The acyl carrier protein from Actinomycetota poses a problem of charge. At this site, its helices and loops expose many acidic side chains alongside a few arginines, and a binder that covers such groups has to compensate for the water they lose.

Target sequence: MSELTRQEIFETIRGHLADILEIDPSKISEGSSFSEDLNADSLALIELVEAIEDEFSKGDTTFRIEDDELEDLKTMRDAVDYVVEKLGS

Starting nanobody (VHH): DVQLVESGGGLVQPGGSLRLSCAASGFTFSYYTMGWFRQAPGKEREFIGTIAAFTGRAWYAVSEKGRFTISRDNSKNTLYLQMNSLRPEDTAVYYCARLEEGEDDSSYYYWGQGTLVTVSS

Folding the sequences together gives this model.
């Protein structure tokens, strides 16, 4: 019942990012680079991390993204794949 | 099977209002960004707006700002387009669309069947 598909995780992250950047969600795709394609600055990325942590820490599970892992998340695909792996989906 | 079926189109007088519905099936509706497009006779398909999956925030083409409202009811798997202050130039086939990811990591839309709106006195 609480299991999420990769597509659902992608759409969750896309929705939060679109809101943070105040852009049309259709401008965000799997291959979008946060810095190069979306012009996200450090504050926007921090807000995205917090939104991801809040969204995926629900229930009895605490979800946290470590600082050293953050450096590897350069595109939407990277972020989605990271969450999928961490949730064991 | 993914299906998007628009309804609510018809003949309406200038200045009138119309609410279009799009019934979605074959997928988890609440997890997809959705959009509305239209195509007037002899013209290319025109973007109206999108609505995000989880935030429910809608984004509109500049030309449609203020007259059209996109909403969704995830409990009914239904997308809506409320159109106000209609003009003859709004005459078009209106399409519901689901935002999709392509094999090359680009995004594209899966289109519904369309519903005709005619604005005429």
């Amino acid at each position: 019942m609480s299991e999420l598909t990769r597509q659902e995780i992608f759409e969750t992250i896309r929705g939060h990012l679109a809101d943070i950047l105040e852009i049309d969600p259709s401008k965000i795709s799997e291959g979008s680079s946060f810095s190069e394609d979306l012009n996200a600055d450090s504050l926007a990325l921090i807000e995205l991390v917090e939104a991801i942590e809040d969204e995926f820490s629900k229930g009895d599970t605490t979800f946290r993204i470590e600082d050293d892992e953050l450096e590897d998340l350069k595109t939407m695909r990277d972020a989605v794949d990271y969450v999928v792996e961490k949730l064991g989906s | 099977d993914v299906q998007l079926v628009e309804s609510g189109g018809g003949l309406v007088q200038p200045g009138g209002s119309l609410r279009l519905s799009c019934a979605a099936s074959g997928f988890t509706f609440s997890y997809y960004t959705m959009g509305w497009f239209r195509q007037a006779p002899g013209k290319e398909r025109e973007f109206i707006g999108t609505i995000a999956a989880f935030t429910g925030r809608a984004w509109y083409a500049v030309s449609e700002k203020g007259r059209f409202t996109i909403s969704r009811d995830n409990s009914k798997n239904t997308l809506y387009l409320q159109m106000n202050s209609l003009r003859p130039e709004d005459t078009a086939v209106y399409y519901c669309a689901r935002l999709e990811e392509g094999e090359d990591d680009s995004s594209y839309y899966y289109w519904g069947q369309g519903t005709l709106v005619t604005v005429s006195s």

Residues are numbered sequentially along each chain, not by an antibody scheme. Each trial mutated the best design so far, called the template, and was compared with it. All structures and binding changes were computed, and none was checked by experiment.

## Trial 1: L99I

L99I, in CDR3, was predicted to impair binding and was not kept. The leucine had rested against target R14 and S26, whereas the isoleucine variant could not be placed reliably. Branching closer to the backbone may have spoiled the fit.

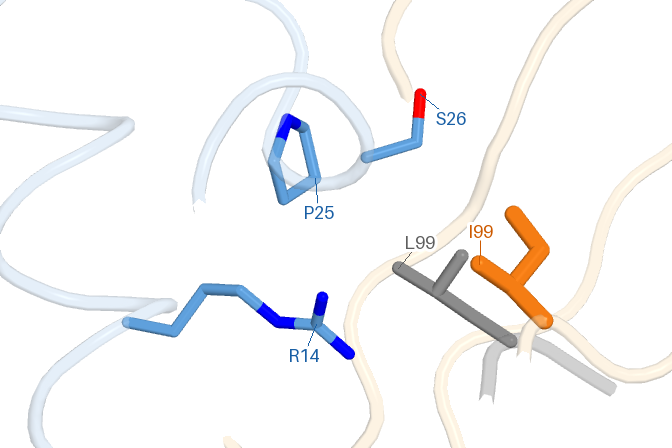
L99I beside target R14, P25 and S26, with the old side chain gray, the new one orange and target residues blue. In every panel, a dashed line is a polar contact in that particular model; a bond that most other predictions lack is treated as absent in the text.

## Trial 2: Y31L/S106R

Pairing Y31L in CDR1 with S106R in CDR3 gave a predicted gain and a new template. Leucine lay against target E8, as tyrosine had, and neither residue at 106 made a lasting contact. Binder F54 gained contacts with target G15 and H16, while binder R57 lost its salt bridge to D19. Neither mutation can be credited alone.

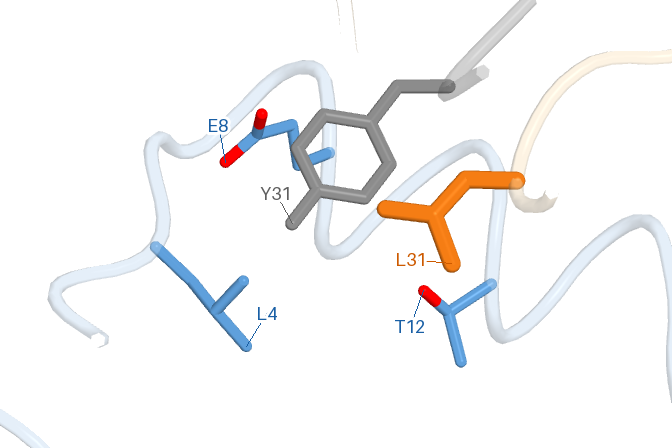
Y31L with target L4, E8 and T12.

## Trial 3: L31S

With L31S, predicted affinity was higher, and the mutation was carried forward. Packing against target E8 gave way to a hydrogen bond from the serine's backbone to target Q7. Binder T33 gained hydrogen bonds to target E11, and binder A53 settled against that glutamate, although binder T28, Y32 and T33 lost contacts with E8, E11 and P25, respectively. The smaller residue probably let the loop reseat on the helix.

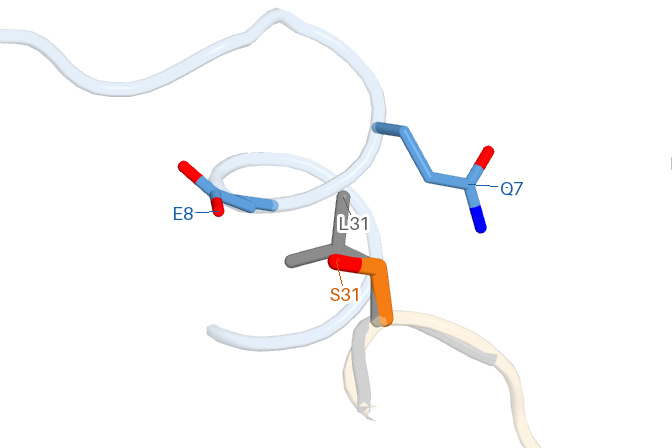
L31S near target Q7 and E8, with the old binder superimposed on the new pose.

## Trial 4: E101D

The CDR3 mutation E101D brought a large predicted loss. Glutamate had formed a salt bridge with target R14, packed against F10, S29 and E30, and hydrogen-bonded to the E30 backbone. Aspartate kept R14 and F10 but lost the loop contacts and sat near the like charge of target E11. Being one methylene shorter, it apparently could not serve both arginine and loop.

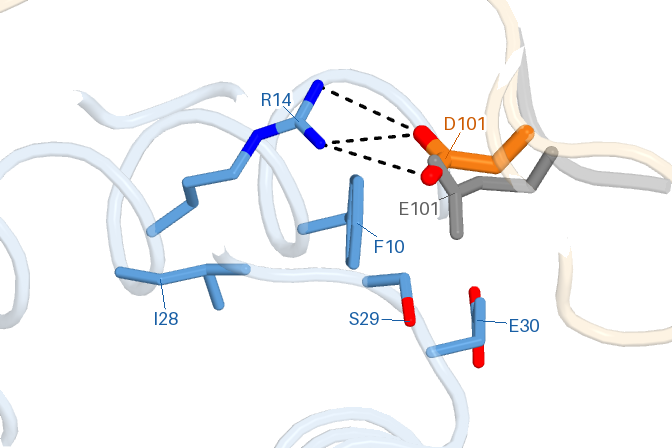
E101D among target F10, R14, I28, S29 and E30.

## Trial 5: A52V

A52V, in CDR2, was expected to make a weaker binder, so alanine stayed. Valine packed against target P25, which alanine had only grazed, and binder S107 gained a hydrogen bond to R14. However, binder T33 lost its backbone bond to target E11, and binder T50 its packing on D24. The added bulk may have displaced more useful contacts.

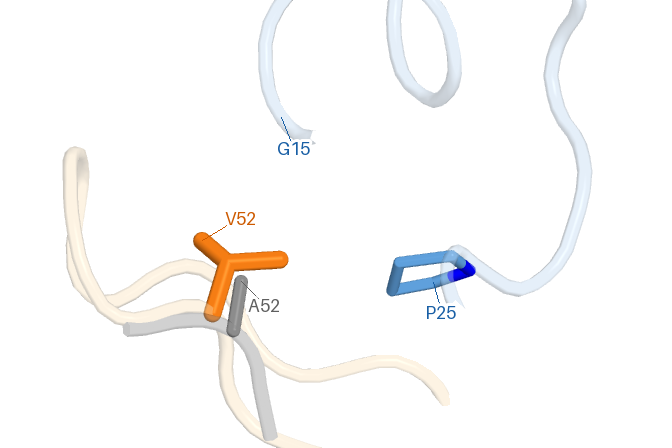
A52V with target G15 and P25.

## Trial 6: D105G

D105G, in CDR3, was predicted to improve binding and entered the template. Glycine retained the backbone-to-backbone hydrogen bond with target G31, giving up a salt bridge to R77, a backbone bond to S29 and packing against E30 and G31. Meanwhile, the backbone of binder E103 gained a hydrogen bond to target R77. Glycine's flexibility may have allowed this, and removing a carboxylate near target E30 may also have helped.

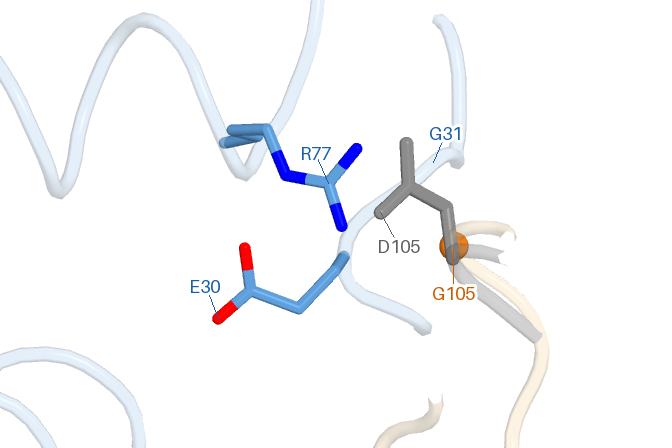
D105G beside target E30, G31 and R77.

## Trial 7: T50Y/A53K

Predicted affinity was far lower for the CDR2 pair T50Y/A53K. Threonine had hydrogen-bonded to and packed against target D24, and alanine had touched E11. The variant had no dependable binding geometry. Either larger side chain could have crowded the interface, but their effects were not separated.

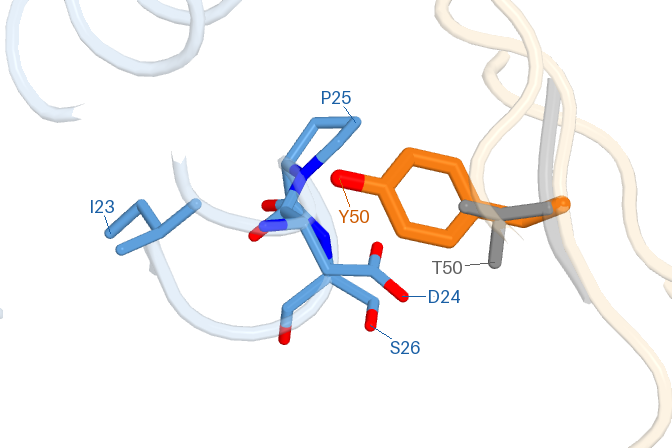
T50Y near target I23, D24, P25 and S26, with the variant overlaid on the template's pose.

## Trial 8: A53Y

A53Y was predicted to impair binding severely. With no convincing complex to inspect, the cause is an inference: the space where alanine's methyl group met target E11 was probably too tight for an aromatic ring.

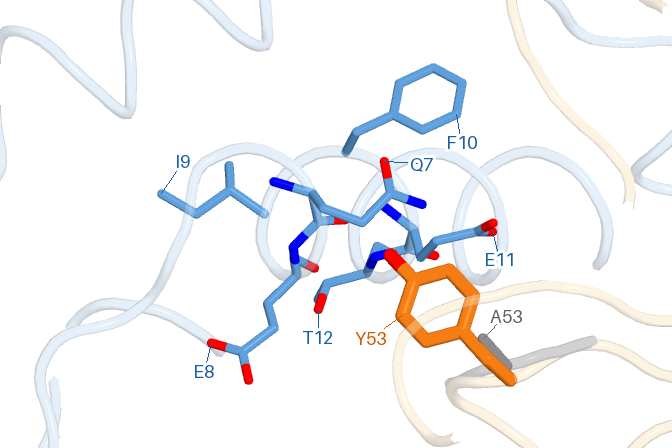
A53Y against target residues Q7 to T12, shown in the template's pose.

## Trial 9: W59R

W59R, in CDR2, was expected to give a much weaker binder. Tryptophan had covered target E22, I23, D24 and P25, while the arginine variant found no settled position. A positive charge might seem suited to this acidic loop, but it apparently could not replace the broad indole face.

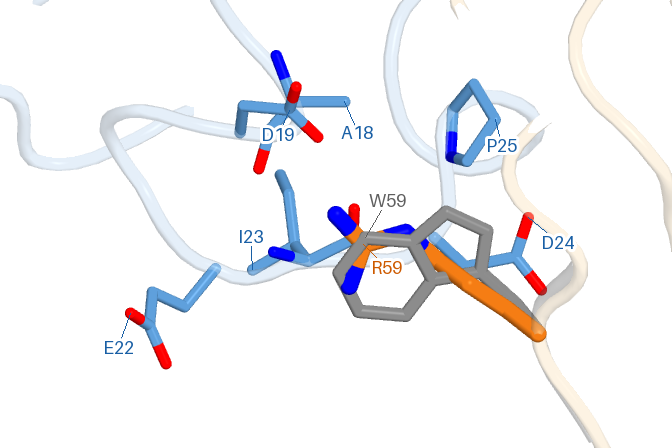
W59R overlaid on the template's pose, near target A18, D19 and E22 to P25.

## Trial 10: E101F

E101F produced a large predicted loss. The variant's placement was uncertain, but phenylalanine can reproduce neither glutamate's salt bridge to target R14 nor its hydrogen bond to the E30 backbone. Having target F10 nearby as a potential aromatic partner seemingly did not compensate.

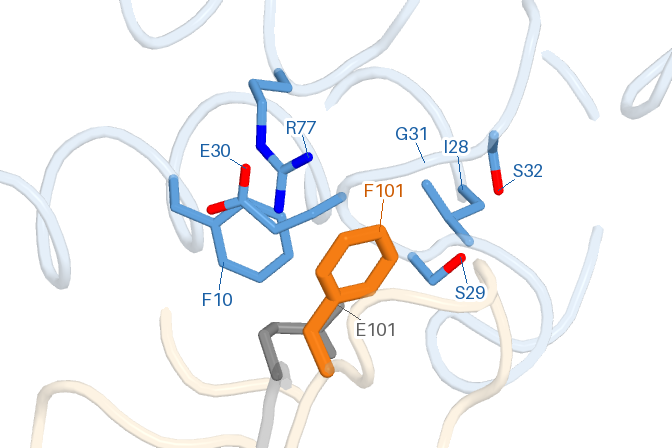
E101F in the template's pose, with target F10, I28 to S32 and R77.

## Trial 11: G105Y

For G105Y, predicted affinity was much lower. Glycine had met target G31 backbone to backbone, and no trustworthy arrangement emerged with tyrosine. The ring may have obstructed that approach or restricted the loop's shape.

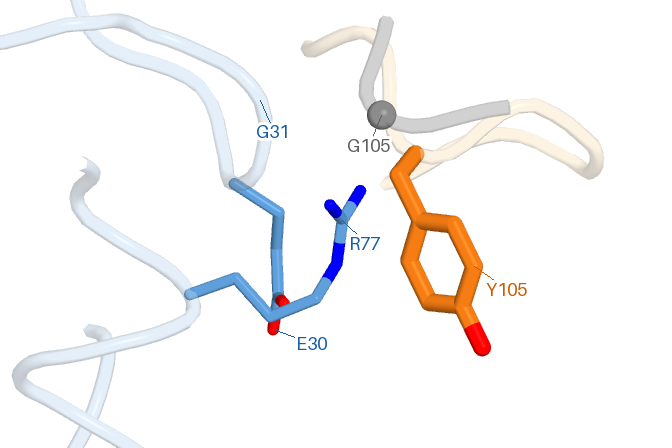
G105Y with target E30, G31 and R77.

## Trial 12: G105D/R106T

G105D/R106T was predicted to impair binding greatly. Aspartate recovered its former contacts, including the salt bridge to target R77, and binder E103 lost its backbone bond to that arginine. Binder residue 106 only brushed target S29 before and after. The direction agreed with trial 6, although R106T may have contributed to the size of the loss.

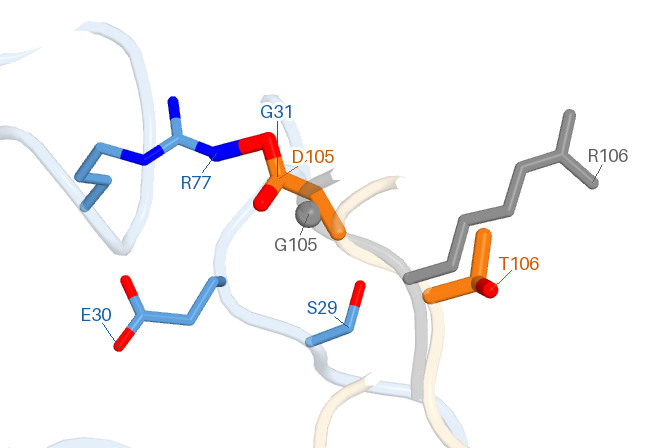
G105D/R106T beside target S29, E30, G31 and R77.

## Trial 13: S31Y/F54Y

S31Y/F54Y, spanning CDR1 and CDR2, was expected to be a far weaker binder. Binder Y31 kept the backbone bond to target Q7 and added packing on E8. Binder Y54 preserved phenylalanine's contacts with target T12, H16 and E55 and added a hydrogen bond to E55. These contacts did not explain the loss, and neither mutation was tested alone on this template.

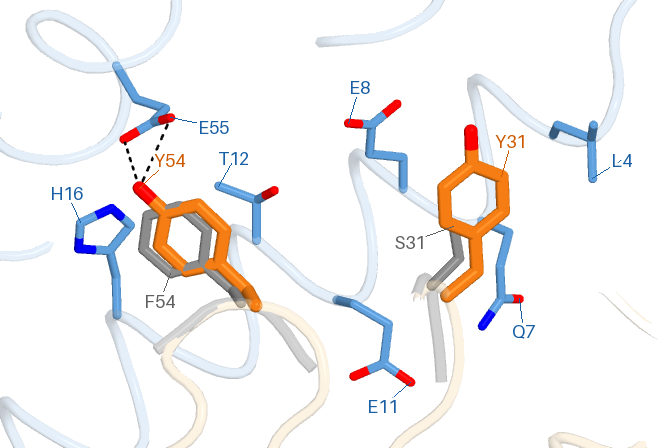
S31Y/F54Y with target Q7, E8, T12, H16 and E55 among the residues drawn.

## Trial 14: A53N

A53N led to a steep predicted loss. Alanine had fitted against target E11, but the asparagine variant could not be positioned with confidence. Together with A53Y, this suggested little room here, even for a modest side chain able to donate hydrogen bonds.

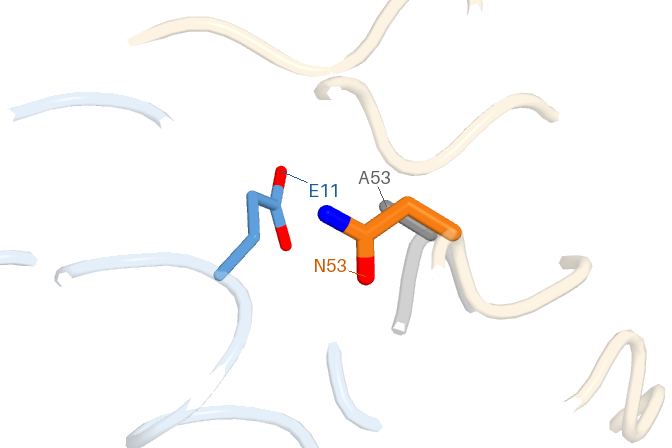
A53N next to target E11, superimposed on the template's pose.

## Trial 15: E101L

Predicted affinity fell sharply with E101L. No reliable complex was obtained, and leucine, though similar to glutamate in size, lacks the carboxylate that engaged target R14 and the E30 backbone. Taken with the aspartate and phenylalanine variants, this implied a need for both charge and reach.

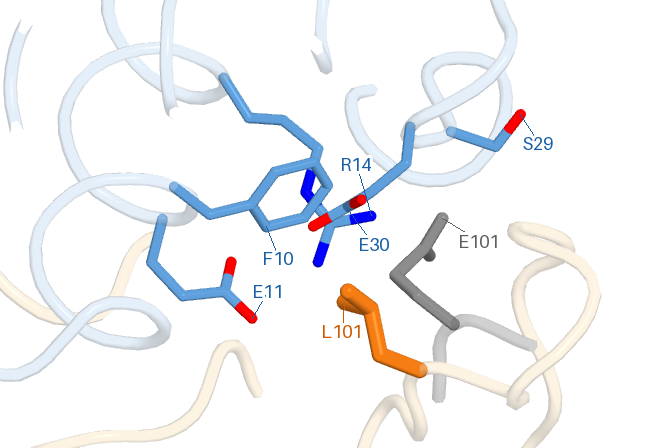
E101L among target F10, E11, R14, S29 and E30.

## Trial 16: G105R

G105R was predicted to weaken binding greatly, leaving the template unchanged. Glycine's backbone bond to target G31 gave way to an ill-defined complex. Repulsion from target R77 is possible, but since tyrosine and aspartate also fared worse than glycine, bulk or lost flexibility is the more general explanation.

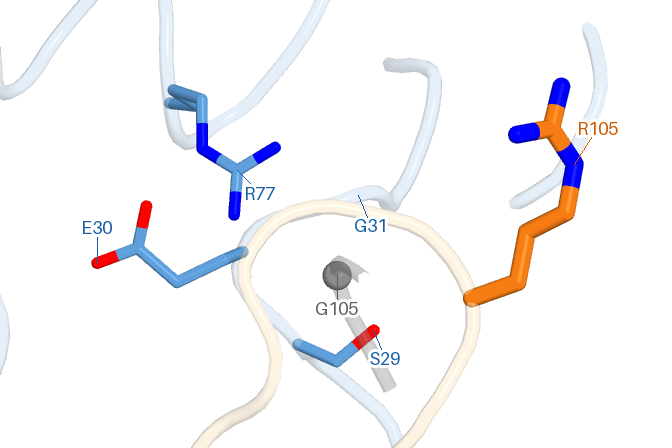
G105R near target E30, G31 and R77, overlaid on the template's pose.

## What the target wants

The best design came from trial 6 and carried Y31S/D105G/S106R. Its predicted affinity was far higher than that of the starting nanobody, although its interface was modelled with only moderate confidence.

Final sequence: DVQLVESGGGLVQPGGSLRLSCAASGFTFSSYTMGWFRQAPGKEREFIGTIAAFTGRAWYAVSEKGRFTISRDNSKNTLYLQMNSLRPEDTAVYYCARLEEGEDGRSYYYWGQGTLVTVSS

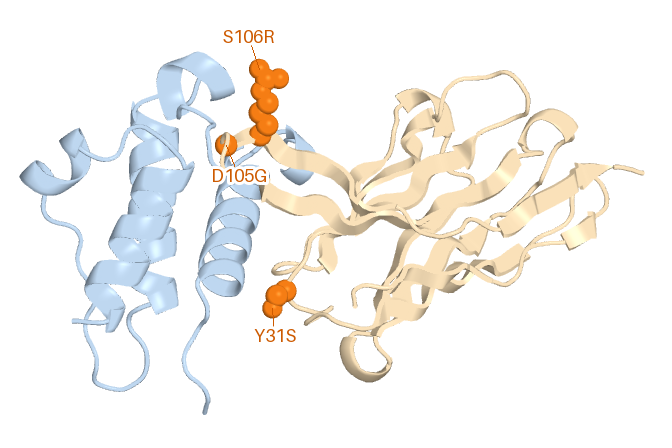
The whole final complex, with the target pale blue, the binder pale orange and side chains that differ from the start as orange spheres.

In CDR3, the predictions favored glutamate at 101, long enough to engage both target R14 and the E30 backbone, and leucine at 99 against R14 and S26. They preferred glycine at 105, with the binder's backbone supplying hydrogen bonds to target G31 and R77. Binder R106 was carried along without any demonstrated benefit of its own.

In the other loops, they favored tryptophan at 59 across the target's E22 to P25 loop, and small residues at 31, 52 and 53. Binder T33, T50 and R57 provided polar partners for target E11, D24 and D19, and binder F54 covered T12, H16 and E55, although none of these binder positions was varied alone.

The predictions argued against enlarging binder residues 52, 53 or 105, shortening or neutralizing E101, and trading W59 for a positive charge. On this charged surface, close fit appeared to matter more than an extra salt bridge or hydrogen bond.